A nanobody against a peptidase A2 domain

The target is a peptidase A2 domain-containing protein from Pseudobacteroides cellulosolvens, and the binder is a nanobody, numbered sequentially along its chain. All structures and changes in binding described here are computed, not measured.

Target sequence: MINISSKDGLIYVDATLMHGDRSITIKNALVDTGSSATVISRDIAHSLGMRPEPTDIINSVQGIGGSESVVEKKIDAISLDDVAATNFDIQVGAMNYGIDLDAIIGLDLLTACKVVMNLEAYTLTALKE

Starting design: QVQLVESGGRLVQTGGSLRLSCAASGDTSSIDIMGWFRQAPGKEREFVAAIFWSDGSTYYADSVAGRFTISRDNAKNTVALQMNSLKPEDTAIYYCAAGPIKDNVVRFDYWGQGTQVTVSS

Backbone model:
């Protein structure tokens, strides 16, 4: 069971990012079901050892706050408590959304992990097979 | 079904060391990852460390990196957590967790009952 929290009308979750023997836990990653993709800040990506490469794929992420150009990277794992996606295509962006934000948890991760959001209990639950 | 049993939790002083063990039994063929989580009073459960069964890759939370080491013994279906340089903030119930990987998604489906670690000032 994954606990989420509310602040100023937005919902957040803790996410643990794992790449190249490094691990960073992002407190209060924004849960955004209006975002097509999961995005982390450039600072977080650099802390995980991700570097800009000439062959990087550039994508556009659609969300409630508009669209942003992002750089696609493959992360070893991204975890929401008892469920994690491995070898996951994550997006790296400037995170210019008018709030101080290190990560957005988008529909790609939520659907991959088969989560159910319960806004009464403030939980995400990964469905078992 | 998989059963996980933790052992080794006790009271230790700040700066001390402790080794936790978790033994898996039952249908252990469904285990592709094992790891440790912890929960302090009044806090949410948090990730501590994990080891992937296929290649032995290990991952650690920032708060324990360099102090804790996860290891495995495939012959015994056992993982251990060596905890060094313990701090009062490491006080928690430590849970062993395990599960499968399917379609690049890890599910920690199996959980132990937990073992208490208390680090005194």
């Amino acid at each position: 069971m994954i606990n989420i929290s509310s602040k100023d009308g937005l919902i957040y979750v803790d996410a643990t990012l794992m790449h190249g023997d490094r691990s960073i836990t992002i407190k209060n990653a924004l849960v955004d079901t209006g975002s097509s993709a999961t995005v982390i800040s450039r600072d977080i990506a650099h802390s995980l050892g991700m570097r800009p490469e000439p062959t990087d794929i550039i994508n556009s992420v659609q969300g409630i706050g508009g669209s942003e150009s992002v750089v696609e990277k493959k992360i070893d794992a991204i975890s929401l408590d008892d469920v994690a996606a491995t070898n996951f295509d994550i997006q790296v962006g400037a995170m210019n959304y008018g709030i101080d934000l290190d990560a957005i948890i988008g529909l790609d991760l939520l659907t991959a992990c088969k989560v159910v959001m319960n806004l009464e209990a403030y939980t995400l639950t990964a469905l078992k097979e | 079904q998989v059963q996980l049993v933790e052992s080794g939790g006790r009271l230790v002083q700040t700066g001390g060391s402790l080794r936790l063990s978790c033994a898996a039994s039952g249908d252990t063929s469904s285990i592709d990852i094992m790891g440790w989580f912890r929960q302090a009073p009044g806090k949410e459960r948090e990730f501590v460390a994990a080891i992937f069964w296929s290649d032995g890759s290990t991952y650690y939370a920032d708060s324990v990196a360099g102090r804790f080491t996860i290891s495995r013994d495939n012959a015994k279906n056992t993982v251990a957590l060596q905890m060094n340089s313990l701090k009062p903030e490491d006080t928690a119930i430590y849970y062993c967790a395990a599960g499968p990987i399917k379609d690049n998604v890890v599910r920690f489906d199996y959980w132990g009952q937990g073992t208490q670690v208390t680090v005194s000032s």

The starting design lays CDR3 along a target strand, with Asn104, Val106 and Phe108 pairing backbone to backbone with target Thr86, Ala84 and Asp82. The binder's Arg45 and Lys102 form salt bridges to target Asp81 and Glu129, while its Phe47 and Tyr59 rest on target Met18. This design is the first lead.

(1) The mutations are Tyr59→Arg/Arg107→His. In CDR2, Tyr59 touches target Met18 and hydrogen-bonds to Asp76; in CDR3, Arg107 lies against target Lys128 and bonds to the backbone of Leu127. The predicted grip is greatly loosened. No reliable pose emerges, and either change could be responsible.

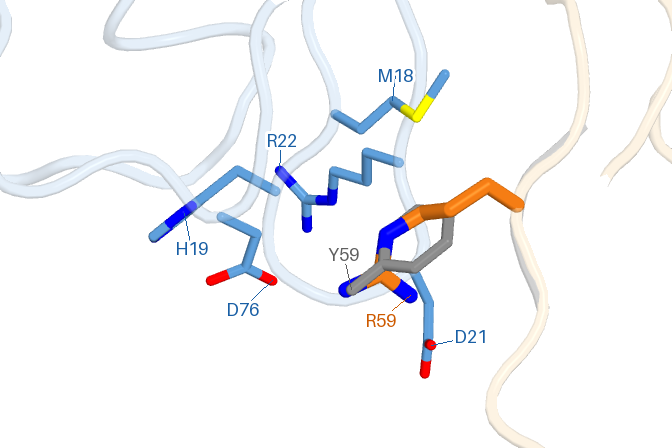
Tyr59→Arg is overlaid on the earlier pose near target Met18 and Asp76, with the old side chain gray, the new one orange and target residues blue. The close-ups each come from a single predicted structure, whose polar contacts are dashed; the discussion ignores those that don't recur across predictions.

(2) Tyr59→Leu/Lys102→Arg replaces the ring on target Met18 and the CDR3 lysine paired with target Glu129. Grafting these onto the current lead leaves its modelled grip about unchanged. Leu59 still covers Met18 without the Asp76 bond, and Arg102 only grazes Glu129, suggesting that neither polar link is indispensable. The mutant is set aside.

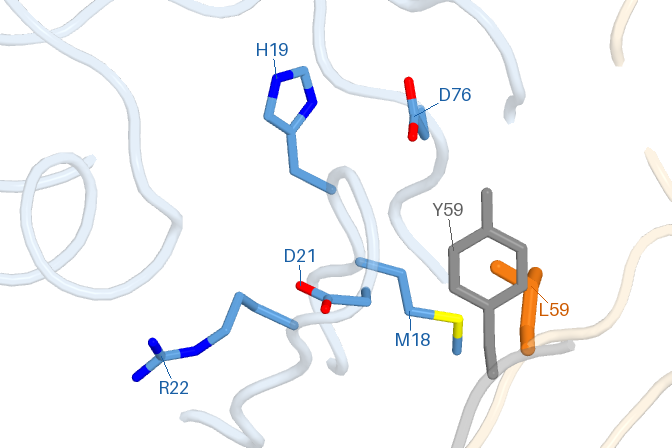
Tyr59→Leu is shown with target Met18 and Asp76.

(3) Val105→Ile/Phe108→Tyr alters two CDR3 residues: a valine that only brushes the target around Ala85 and Ala112, and the ring against target Asp82. As a result, predicted affinity is gained. Ile105 settles against both alanines, while Tyr108 repeats the old contacts, so the extra carbon probably fills a small nonpolar space. This mutant becomes the current lead.

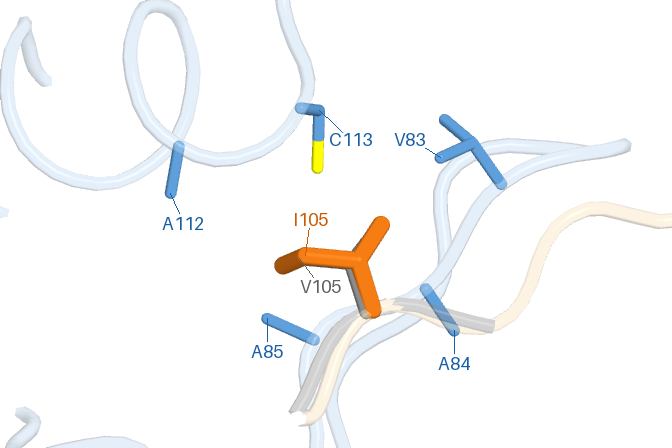
Val105→Ile is shown with target Ala85, Ala112 and Cys113.

(4) The binder is altered by Ile105→Met/Tyr108→Arg, at the residues touching target Ala85, Ala112 and Asp82. Its computed grip is much weakened, and no dependable pose is found. Flexible methionine may fit the alanines poorly, or arginine may be a poor substitute for a ring despite the nearby acid.

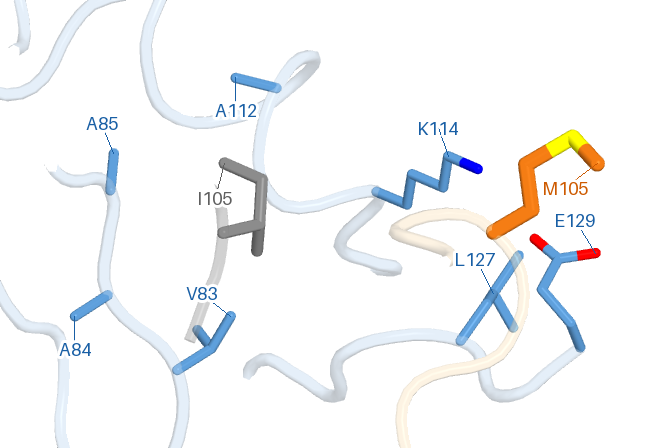
Ile105→Met is overlaid on the earlier pose near target Ala85 and Ala112.

(5) Ser29→Phe/Tyr108→Phe changes a CDR1 residue with no lasting target contact and the ring on target Asp82. The pair leaves the lead's predicted grip much as it was. Phe29 also stays clear, and Phe108 keeps the Asp82 contacts, though some framework contacts lapse. The hydroxyl seems dispensable, which points to Ile105 as the source of the earlier gain. The lead is retained.

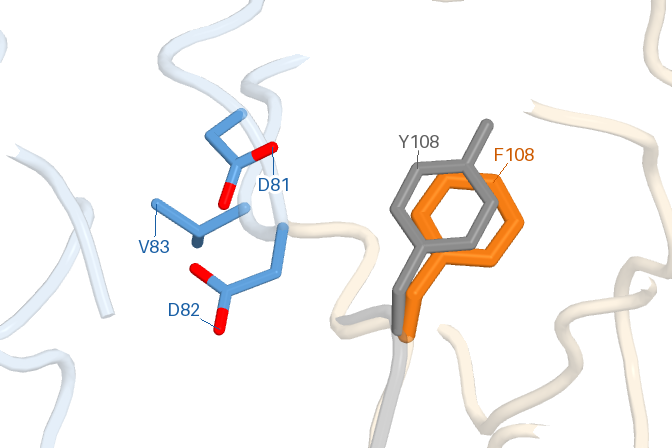
Tyr108→Phe is shown with target Asp81, Asp82 and Val83.

(6) Tyr59→Gln/Arg107→Tyr removes the ring on target Met18 and the arginine that, in the current lead, bonds to the backbone of target Ala126 and Leu127. Predicted affinity falls steeply, and the pose becomes uncertain. Glutamine offers less nonpolar surface, and tyrosine cannot reproduce arginine's spread of hydrogen-bond donors; either may matter.

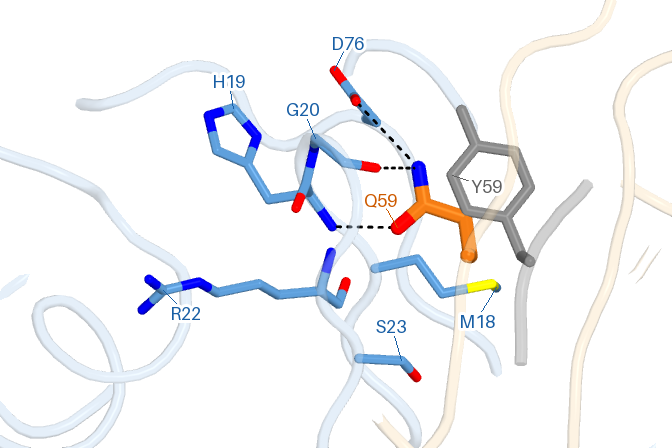
Tyr59→Gln is shown with target Met18, Arg22 and Asp76.

(7) The mutations are Asn104→Asp/Arg107→Tyr. Asn104 hydrogen-bonds to target Thr86, and Arg107 to the backbone at target Leu127. The modelled grip is severely loosened, with no convincing pose. Tyr107 is shared with the previous mutant and so is suspect, although Asp104 also puts a charge into the paired strand.

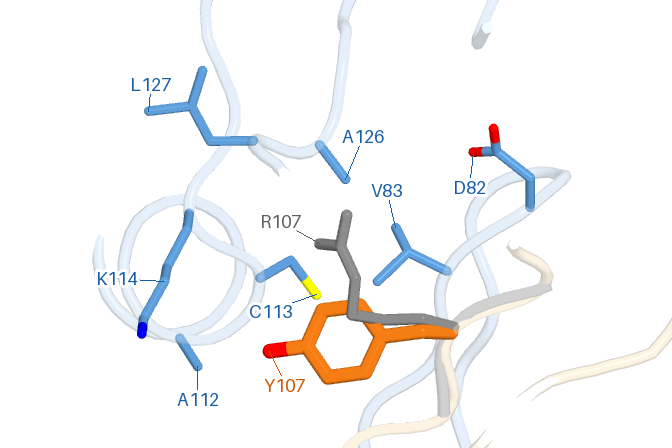
Arg107→Tyr is overlaid on the earlier pose near target Ala126 and Leu127.

(8) Ile105→Val/Arg107→Ser shortens the side chains that meet target Ala85 and Ala112 and the backbone at Leu127. Grafting them onto the lead greatly weakens its predicted grip and leaves the pose unresolved. Since the starting design accommodates Val105, the likelier cause is serine, probably too short to reach that backbone.

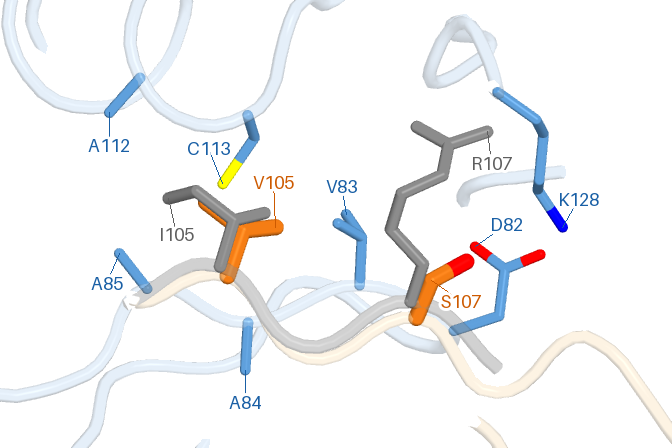
Ile105→Val/Arg107→Ser is shown with target Ala85, Ala112 and Lys128.

(9) Phe52→Asp/Ile105→Leu replaces a CDR2 ring resting on target Thr86 and the isoleucine on target Ala85 and Ala112. Much computed affinity is lost, and no firm pose remains. A charge near the strand may be costly, or leucine, which branches farther from the backbone, may fit badly.

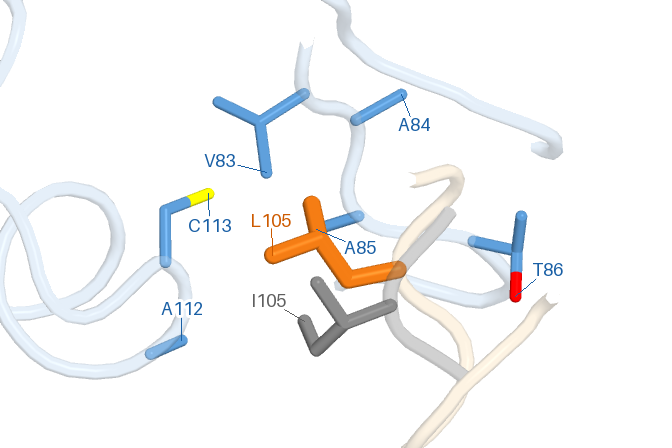
Ile105→Leu is overlaid on the earlier pose near target Ala85 and Ala112.

(10) The binder is altered by Ile33→Val/Val106→Ile. Ile33, in CDR1, has no persistent target contact; Val106 pairs with and leans on target Ala84. The predicted grip is tightened. Ile106 keeps the pairing and also reaches target Thr86, plausibly adding buried surface while preserving a strand-friendly branched shape. Val33 stays out of contact, but an indirect contribution is possible. This mutant is the new lead.

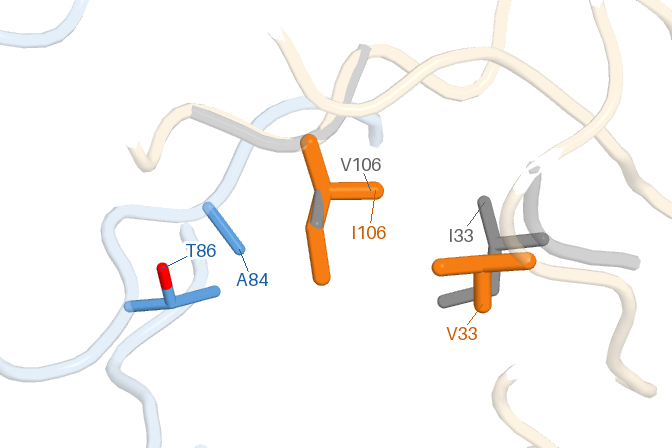
Ile33→Val/Val106→Ile is shown with target Ala84 and Thr86.

(11) Tyr59→His/Asn104→Asp changes the ring now touching target Met18, Asp21 and Asp76, and the asparagine bonded to target Thr86. Together they sharply loosen the lead's modelled grip, giving no trustworthy pose. Histidine may be too polar for Met18, and aspartate may be unwelcome on this acidic face.

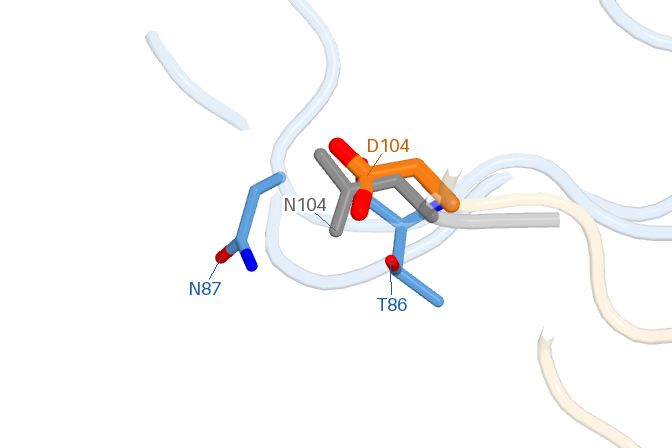
Asn104→Asp is overlaid on the earlier pose near target Thr86 and Asn87.

(12) Asn104→Gln/Tyr108→Asn alters both ends of the paired segment, opposite target Thr86 and Asp82. Predicted affinity drops heavily, and the binder finds no settled position. Backbone pairing is chemically still possible, so the side chains presumably matter, through the longer amide or the missing ring.

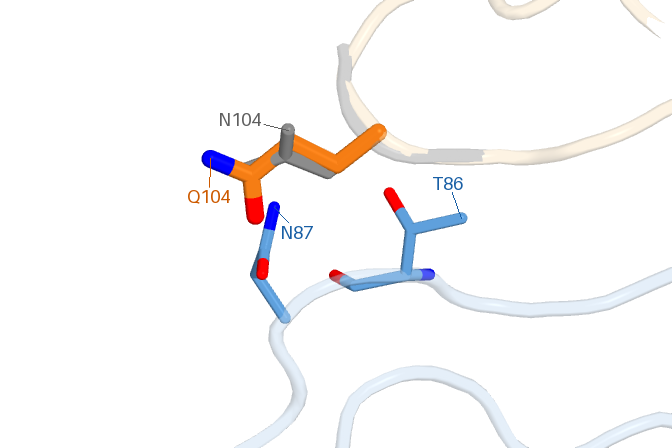
Asn104→Gln is shown with target Thr86 and Asn87.

(13) The mutations are Thr58→Leu/Tyr59→Asp, in CDR2. Thr58 skims target Asp21, and Tyr59 meets target Met18, Asp21 and Asp76. The computed grip is greatly loosened, without a credible pose. Asp59 would uncover the methionine and face two like charges, a plausible cause, though Leu58 is not tested separately.

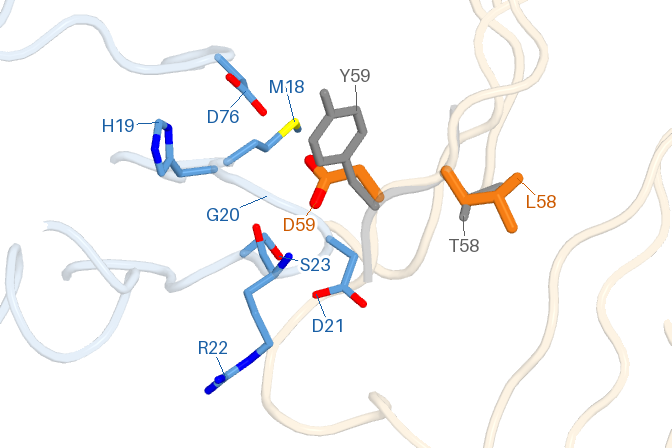
Thr58→Leu/Tyr59→Asp is overlaid on the earlier pose near target Met18, Asp21 and Asp76.

(14) Ile105→Ala/Ile106→Val trims the side chains touching target Ala85 and Ala112, and Ala84 and Thr86, respectively. Grafting these onto the lead markedly weakens its predicted grip, and the pose is indeterminate. Val106 serves in earlier leads, so space left empty by Ala105 is the more probable cause.

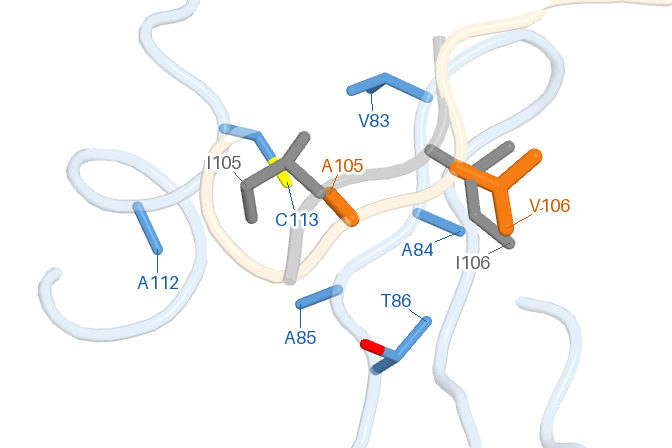
Ile105→Ala/Ile106→Val is overlaid on the earlier pose near target Ala84, Ala85, Thr86 and Ala112.

(15) Arg107→Tyr/Tyr108→Arg exchanges two neighbors. Arg107 here touches target Val83 and bonds to the backbone of Cys113 and Leu127; Tyr108 lies on target Asp82. Modelled affinity is largely lost, with no reliable pose. The composition is unchanged, so the placement of ring and charge appears to count.

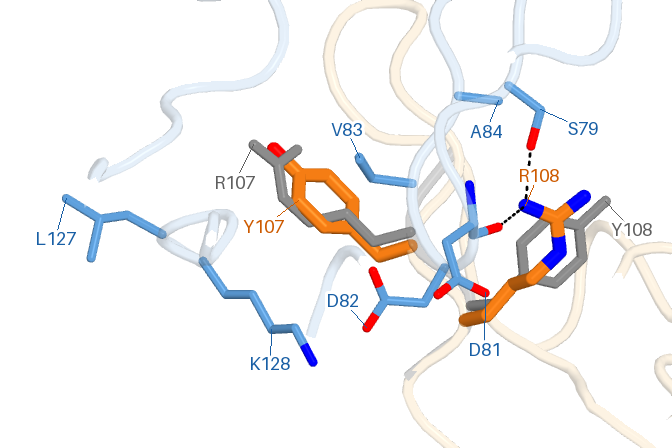
Arg107→Tyr/Tyr108→Arg is shown with target Asp82, Val83 and Leu127.

(16) The binder is altered by Phe52→Thr/Tyr59→Phe. Phe52 now only grazes target Thr86, while Tyr59 touches target Met18 and Asp21 and bonds to Asp76. The predicted grip is tightened. Thr52 makes no lasting contact and Phe59 keeps only Met18; elsewhere, Ile105 reaches target Cys113 and the binder's Asp62 bonds to target Ser23. A slight reseating may explain the gain, which cannot be assigned to either mutation. This mutant becomes the lead.

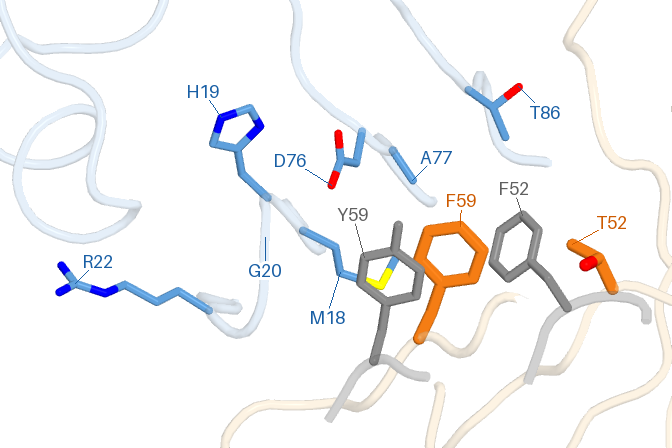
Phe52→Thr/Tyr59→Phe is shown with target Met18, Asp76 and Thr86.

(17) Lys102→His/Tyr108→Asn replaces the salt bridge to target Glu129 and the ring on target Asp82. The pair greatly loosens the lead's computed grip. His102 hardly reaches Glu129, Asn108 keeps the Asp82 contacts, Phe59 leaves target Met18, and Arg107 sits near the like charge of target Lys114. Losing both charge and aromatic bulk may unsettle the whole interface.

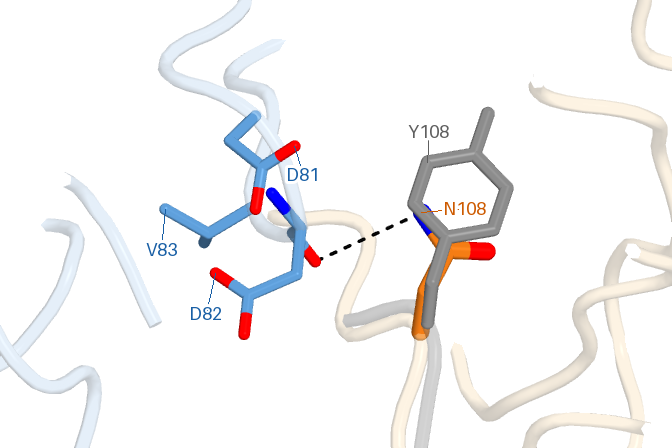
Tyr108→Asn is shown with target Asp81, Asp82 and Val83.

(18) Thr52→Ser/Phe59→Tyr changes a residue with no regular target contact and the ring on target Met18. As a result, predicted affinity falls sharply. Ser52 remains out of contact, and Tyr59 only brushes Met18. Poorer packing may contribute, but earlier leads carry Tyr59, and the contacts do not explain so large a loss.

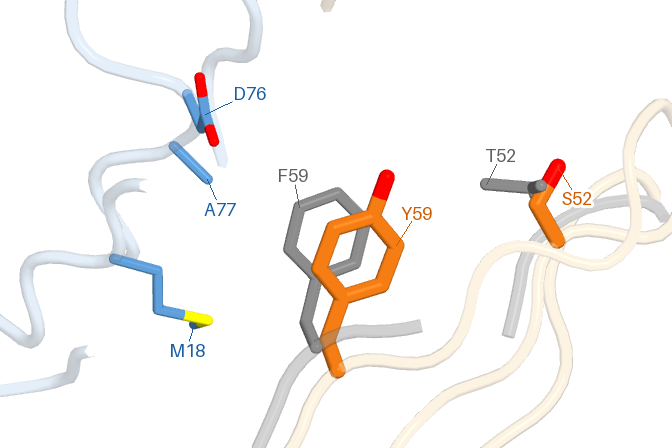
Thr52→Ser/Phe59→Tyr is shown with target Met18, Asp76 and Ala77.

The best design is mutant 16, which carries Ile33→Val/Phe52→Thr/Tyr59→Phe/Val105→Ile/Val106→Ile/Phe108→Tyr. It is predicted to bind far better than the starting design, with a confidently modelled interface.

Final design: QVQLVESGGRLVQTGGSLRLSCAASGDTSSIDVMGWFRQAPGKEREFVAAITWSDGSTFYADSVAGRFTISRDNAKNTVALQMNSLKPEDTAIYYCAAGPIKDNIIRYDYWGQGTQVTVSS

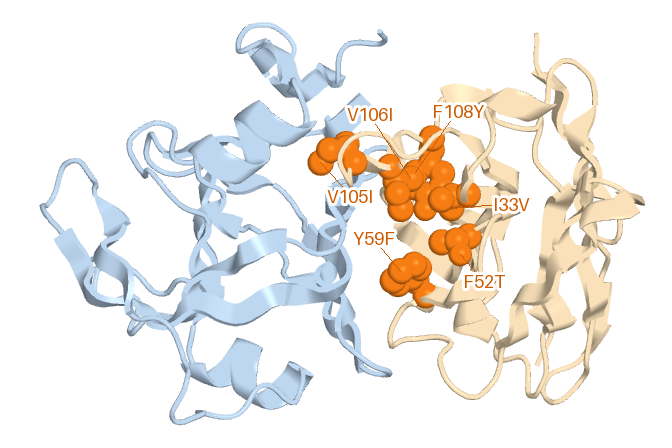
The final complex is shown with the target pale blue, the binder pale orange and side chains that differ from the start as orange spheres.

The predictions favor a CDR3 that pairs with the target backbone at Asp82, Ala84 and Thr86 and packs closely around it. They prefer asparagine at binder position 104, isoleucine at 105 against target Ala85, Ala112 and Cys113, isoleucine at 106 over target Ala84 and Thr86, arginine at 107 reaching the backbone of target Leu127, and either aromatic ring tested at 108. Around this core, they favor a nonpolar side chain at 59 on target Met18, with phenylalanine alongside Thr52 faring best. The best design also retains the salt bridges from Arg45 and Lys102 to target Asp81 and Glu129.

The predictions disfavor replacing Asn104 or Arg107, putting alanine, leucine or methionine at 105, removing the ring at 108, and placing charged or strongly polar residues at 59. Because the mutations come in pairs, these preferences are inferences from recurring patterns and shared outcomes.